A minibinder for a bacterial nucleotidyltransferase domain protein

The starting design is a 70-residue minibinder that lays its first helix against a strand and nearby loops of a bacterial nucleotidyltransferase domain protein, while gathering hydrophobic side chains around a tryptophan on a target helix. All structures and outcomes here are computed predictions, and none has been tested by experiment.

Target sequence: MTSQPRIPIDHAALAALCRRWHIAELSLFGSVLRDDFGPDSDVDVLIRFEPGRTPGWEIVDLGDELSALFGGRRVDIVNPRYLDKRLRERVLGSAVVQYEGSHAA

Starting binder sequence: PAFPRSVRVEARLPDGRVLSLRARQLLNALSISANDFAEMAKGVEVVSADGRRFRPRMEDDRPVLVPADQ

The binder's L13, P14, L26, L30, M40 and V44 surround that tryptophan, W57. Beside it, binder L19 rests on target V60, and binder R17 forms a salt bridge with target D61. Along the binder's first helix, R24 pairs with the target's D42 and D76, N28 hydrogen-bonds to D76, S31 meets N79 and Y82, and I32 lies against I59, I77 and N79. Binder M58 and P63 also touch target Y82, while binder R8 and R22 sit close to the like charge of target R74.

Every change is made in the binder, and each candidate is built on and compared with the parent, the best design up to that point.

1. The first candidate combines L26Q, N28D and I32Q, all in the first helix. In the parent, L26 lies against target W57, N28 hydrogen-bonds to target D76, and I32 touches the target's I59, I77 and N79. Predicted binding is reduced, and the starting design remains the parent. The binder can no longer be placed reliably on the target. Two hydrophobic contact residues become polar and an acid arrives next to an acid, so any of the three could be responsible.

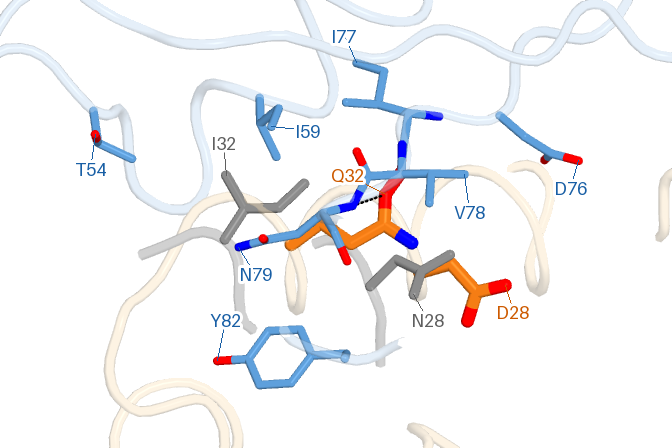
I32Q and N28D near target I59, D76, I77 and N79, with old side chains in gray, new ones in orange and target residues in blue. Only one of the repeated predictions is pictured each time, with dashes for its possible hydrogen bonds; the text counts only contacts that most of the models share.

2. I32F is made alone, putting an aromatic ring where isoleucine meets the target's I59, I77 and N79. Predicted binding is improved, and this becomes the parent. The phenylalanine keeps those partners and also reaches I47, F49, T54 and V78, which suggests a largely hydrophobic pocket that isoleucine only partly fills. Elsewhere, binder L19 gains contact with target W57, and binder N28 hydrogen-bonds to the backbone of target I77. Binder R8 no longer sits close to target R74, and binder M58 and P63 come away from target Y82.

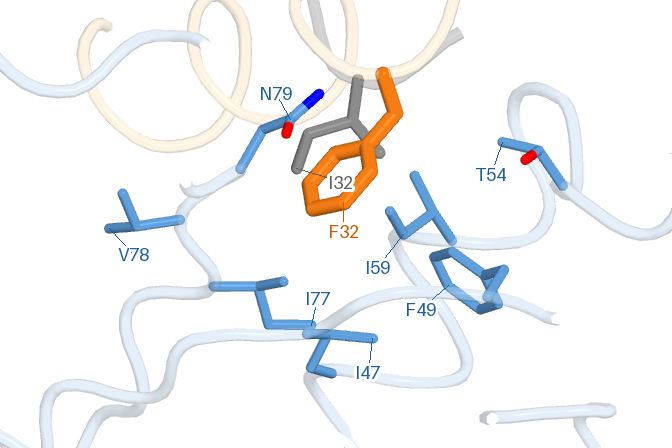
I32F among target I47, F49, T54, I59, I77, V78 and N79.

3. Q25M, F32M and R62E come together. Binder Q25 grazes target V75 and D76, F32 occupies the pocket just described, and R62 lightly touches target Y82. The candidate has reduced predicted binding and is set aside. It yields no dependable binding mode, so there are no new contacts to inspect. Losing the ring from the pocket is a plausible cause, but its effect cannot be separated here from the other two changes.

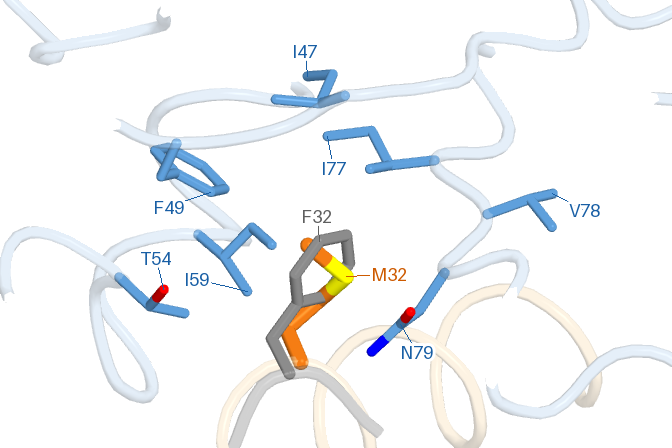
F32M beside target I47, F49, I59 and I77.

4. D15S replaces an acid in a binder loop that makes no lasting contact with the target. Predicted binding is improved, and the change is carried forward. The serine makes no lasting contact either, so the interface offers no direct explanation. An effect on the loop's shape or on the binder's overall charge is possible.

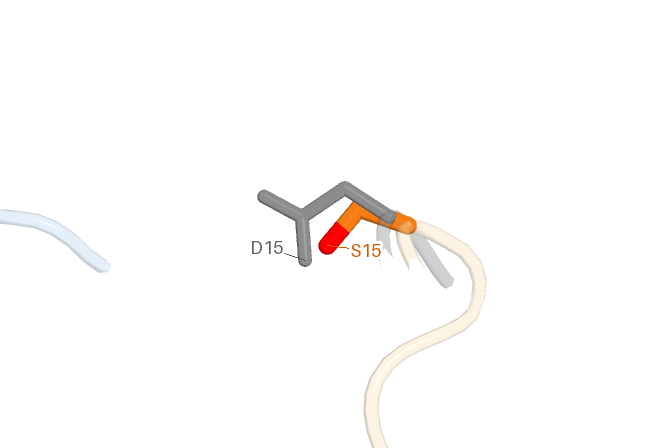
D15S, with no target residue near enough to be drawn.

5. N28R puts a long, positively charged side chain in the first helix, where the parent's asparagine only brushes target I77 and V78. Predicted binding is greatly reduced, and N28 stays. The arginine does form a salt bridge with target D76 and rests on V78, while binder F32 loses touch with target I47. Its bulk may disturb how the helix sits, though that small shift hardly accounts for so large a drop. An added salt bridge does not guarantee a better design.

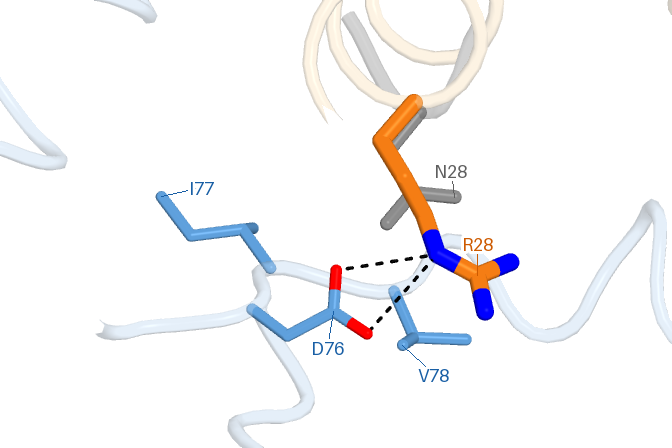
N28R next to target D76, I77 and V78.

6. M40P alters the binder's second helix, where methionine covers target G56 and W57 and makes a backbone hydrogen bond to W57. The result is reduced predicted binding, so the parent is kept. The hydrogen bond survives with proline, but the packing against both residues is gone. Methionine's long, flexible side chain probably supplies coverage that the short proline ring cannot.

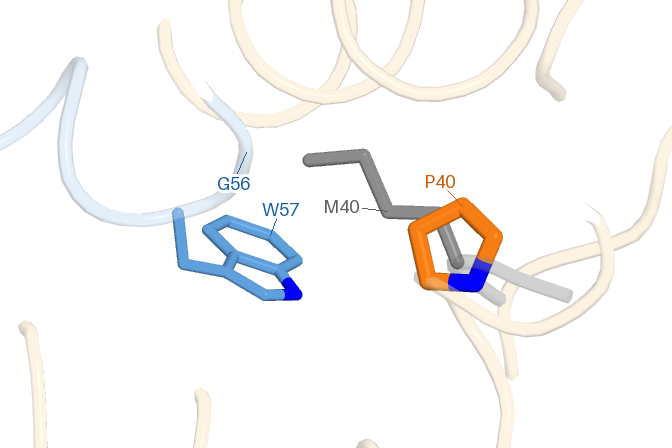
M40P at target G56 and W57.

7. L26R exchanges one of the leucines lying against target W57 for arginine. Predicted binding falls sharply, and the change is dropped. No reliable placement of the binder emerges. Arginine can stack on a tryptophan, but here it would probably have to bury its charge in a hydrophobic cluster. This fits the first candidate, which also carried a polar residue at this position.

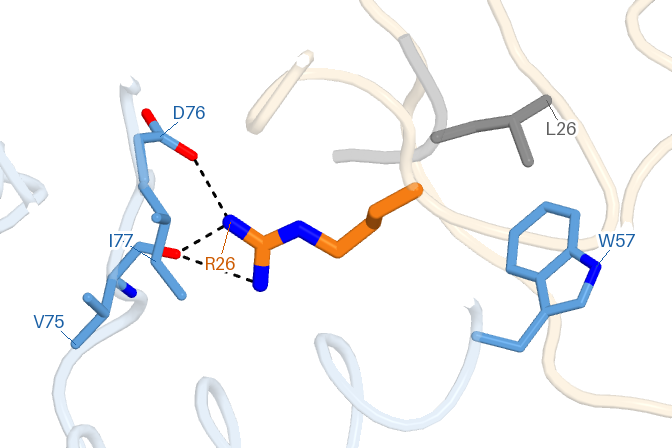
L26R with target W57, V75, D76 and I77.

8. Q25H changes a glutamine in the first helix that makes only glancing contact with target V75 and D76. Predicted binding is reduced, leaving the parent in place. The histidine settles against D76, and binder N28 picks up a hydrogen bond to the same aspartate. These contacts look favorable and do not explain the loss.

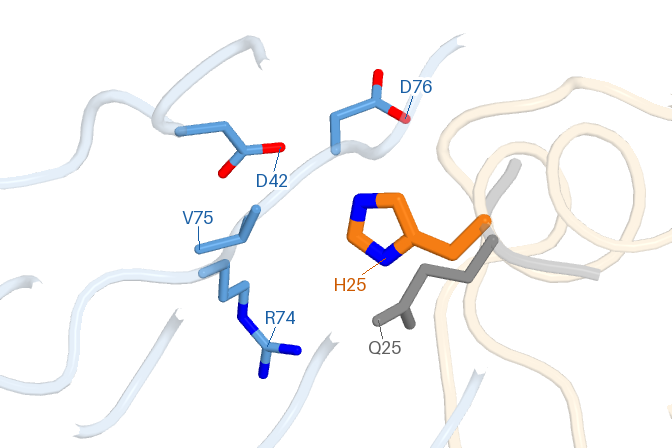
Q25H near target D42, R74, V75 and D76.

9. The next candidate carries L13Q, R17P and S31A. Binder L13 rests on target W57, R17 pairs with target D61, and S31 touches target Y82 and makes a backbone hydrogen bond to target N79. Together they bring a large reduction in predicted binding, and none is kept. Q13 still lies against W57 and adds a hydrogen bond to it, but P17 loses the salt bridge, A31 retains only the Y82 contact, and binder V44 slips off W57. Proline may also distort the binder's second strand. The blame cannot be assigned to any one change.

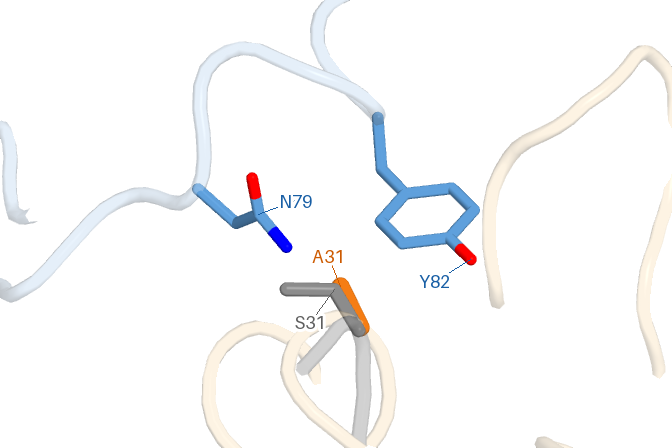
S31A beside target N79 and Y82.

10. D61L concerns the binder's own D61, a residue in its last strand that just grazes target Y82. Predicted binding is essentially unchanged, and the parent stays as it is. Leucine reaches the tyrosine no better than aspartate does. The position seems too peripheral for the choice between an acid and a hydrophobic group to matter much.

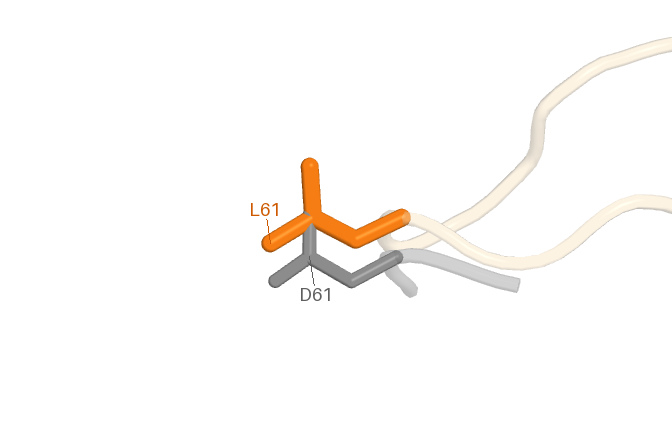
Binder D61L, with no target residue close enough to appear.

11. R22F, R24K and V44F are made together. In the parent, R22 forms a salt bridge with target D42 while lying against the like-charged R74, R24 pairs with target D76, and V44 touches target W57. Predicted binding is much reduced, and the candidate is discarded. The binder finds no well-defined position on the target. Both arginines facing the acidic patch are altered while the cluster around W57 receives a bulkier member, and either disturbance could contribute.

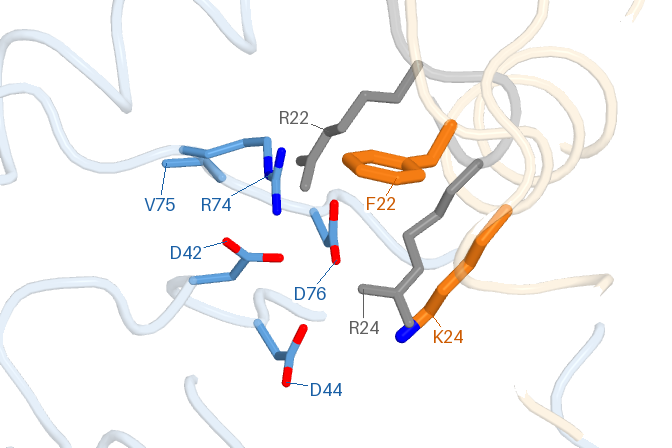
R22F and R24K near the target's D42, D44, R74, V75 and D76.

12. M40S puts a small polar residue in place of the methionine that covers target G56 and W57 and hydrogen-bonds to W57 through the backbone. Predicted binding is reduced, so methionine is retained. Serine makes only faint contact with the tryptophan, and binder F32 loses target I47. As with proline, the likely problem is a side chain too short to cover this surface.

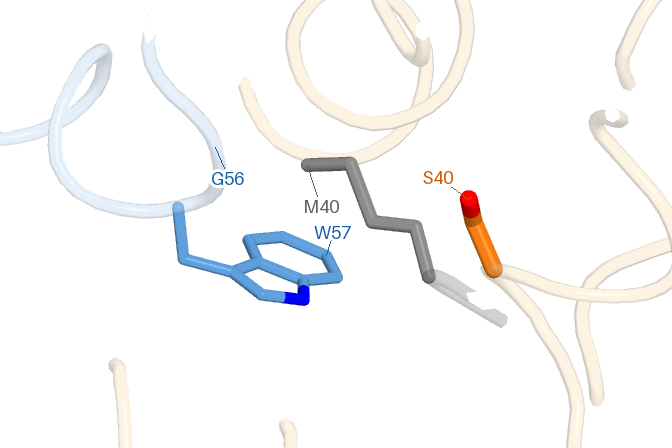
M40S at target G56 and W57.

13. F32M is now made on its own, at the position where phenylalanine contacts the target's I47, F49, T54, I59, I77, V78 and N79. Here predicted binding is reduced, and F32 stays. Methionine holds on to only I59 and N79, although binder A34 gains contact with target T54. Taken with the original isoleucine, this suggests that hydrophobicity alone is not enough and that the pocket suits a broad, rigid ring.

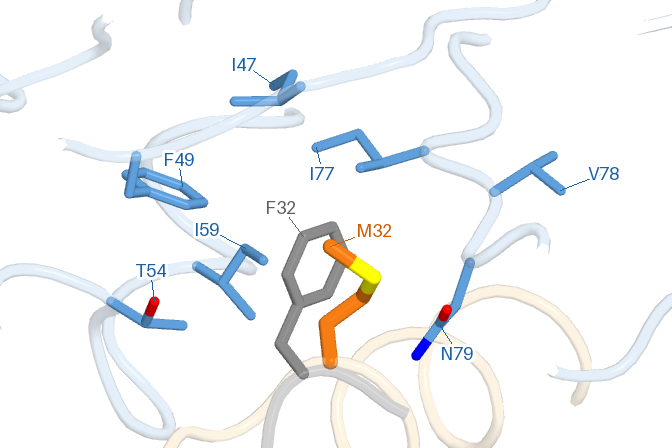
F32M among target I47, F49, T54, I59, I77, V78 and N79.

14. N35D, K42A and M58R change two loop residues and a strand residue of the binder, none of which is in steady contact with the target in the parent. Predicted binding is improved, and all three pass into the new parent. The new side chains also stay clear of the target. The contacts therefore do not explain the gain, and no single change can be credited.

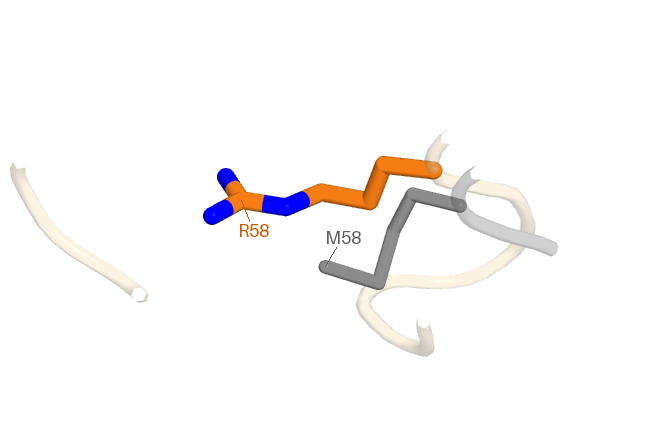
M58R, with no target residue within drawing range.

15. R24Y replaces the arginine that, in this parent, forms salt bridges with both target D42 and D76. With tyrosine, predicted binding is reduced, and the change is not adopted. The new residue hydrogen-bonds to both aspartates and rests against D76. The partners are the same, so the likely difference is charge: a neutral hydroxyl complements two neighboring carboxylates less well than a guanidinium group does.

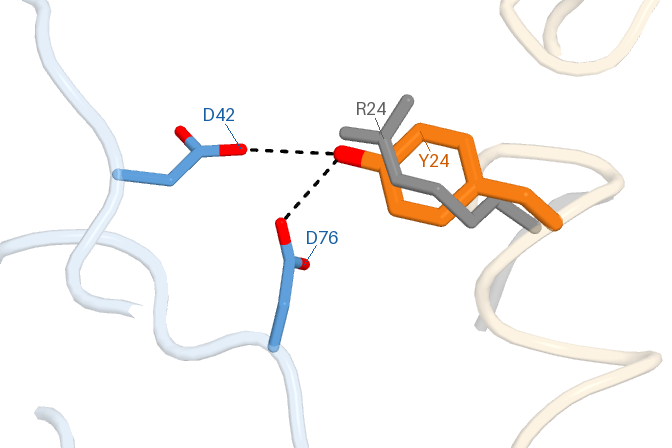
R24Y facing target D42 and D76.

16. V44F, made alone this time, enlarges a binder loop residue that touches target W57. Predicted binding is strongly reduced, and valine is kept. The phenylalanine still contacts W57, but binder M40 loses both its packing on target G56 and its backbone hydrogen bond to W57. The ring appears to crowd its neighbor out of position. This change may also have contributed to the result for candidate 11.

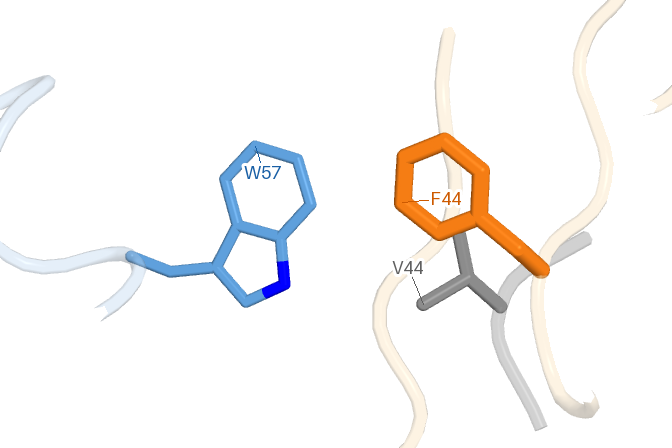
V44F against target W57.

17. V7A, D36G and A38D alter two loop positions and one in the binder's second helix, all without persistent target contacts. The combination gives improved predicted binding and becomes the parent. None of the new residues engages the target. Glycine might ease the loop leading into the helix, and an aspartate near a helix's start can stabilize it, but these are conjectures about changes that were never separated.

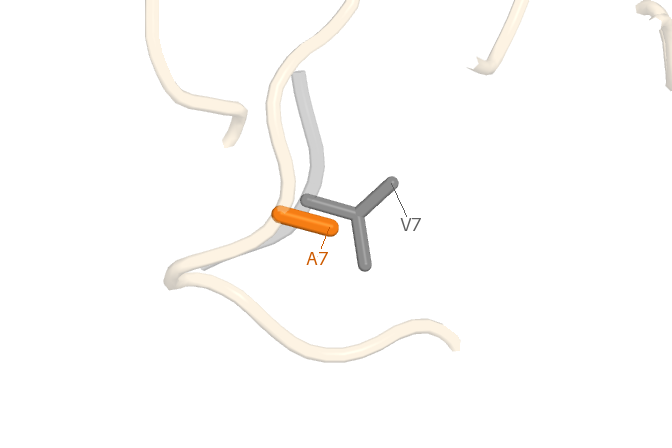
V7A, with no target residue lying close enough to show.

18. M40N places an amide side chain where methionine lies over target G56 and W57 and makes its backbone hydrogen bond to W57. Predicted binding is reduced by a wide margin, and the parent stands. Asparagine preserves the hydrogen bond but not the packing, and binder R22 loses its salt bridge to target D42. All three replacements for M40 give up that packing, which points to the side chain as important even when the backbone bond remains.

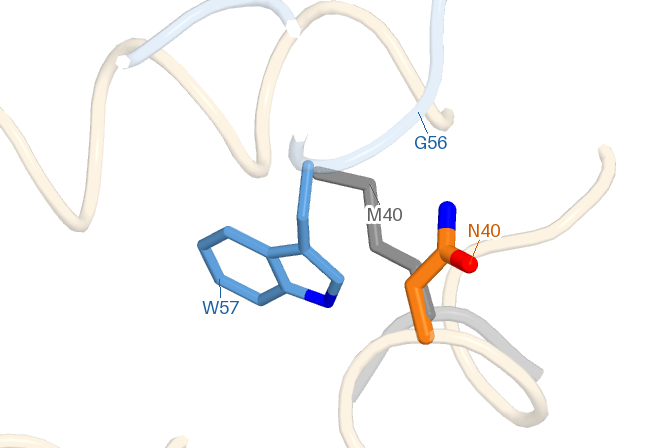
M40N at target G56 and W57.

The best design overall is candidate 17, which carries V7A, D15S, I32F, N35D, D36G, A38D, K42A and M58R. Its predicted binding is greatly improved over the starting design, and its interface is modelled with confidence. Of the retained changes, only I32F touches the target directly.

Final binder sequence: PAFPRSARVEARLPSGRVLSLRARQLLNALSFSADGFDEMAAGVEVVSADGRRFRPRREDDRPVLVPADQ

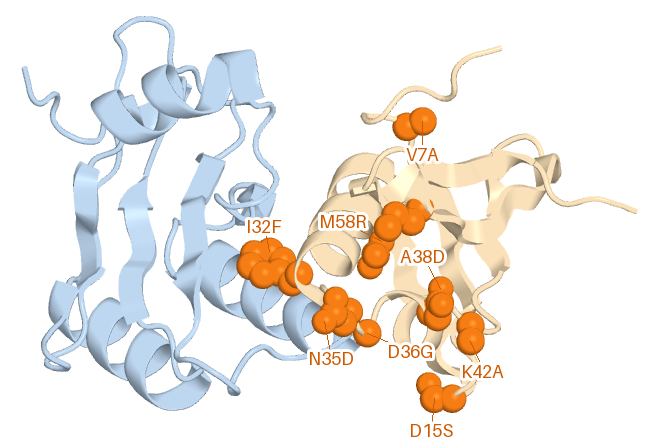
The whole final complex, with the target in pale blue, the binder in pale orange and the side chains that differ from the start as orange spheres.

For this target, the predictions favor a binder that covers two neighboring hydrophobic sites. One is the pocket around the target's F49, I59 and I77, where phenylalanine at binder position 32 does better than isoleucine or methionine. The other is target W57, enclosed in the final design by binder L13, L19, L26, A29, L30, M40 and V44. Here the predictions favor leucine at 26, a long nonpolar side chain at 40 and a compact one at 44.

Around these sites, they favor a positive charge at binder position 24 facing target D42 and D76, and a modest side chain at 28, where asparagine bonds to the backbone of target I77. The final design also keeps binder R22 paired with target D42, R17 with target D61, S31 against target N79 and Y82, and R62 against Y82, though none of these was changed alone. The predictions argue against burying charge beside W57, shortening M40, and adding bulk at 28 or 44, and they give no reward for the extra contacts of histidine at 25. Positions away from the interface are worth varying, since several predicted gains arise there without any new direct contact.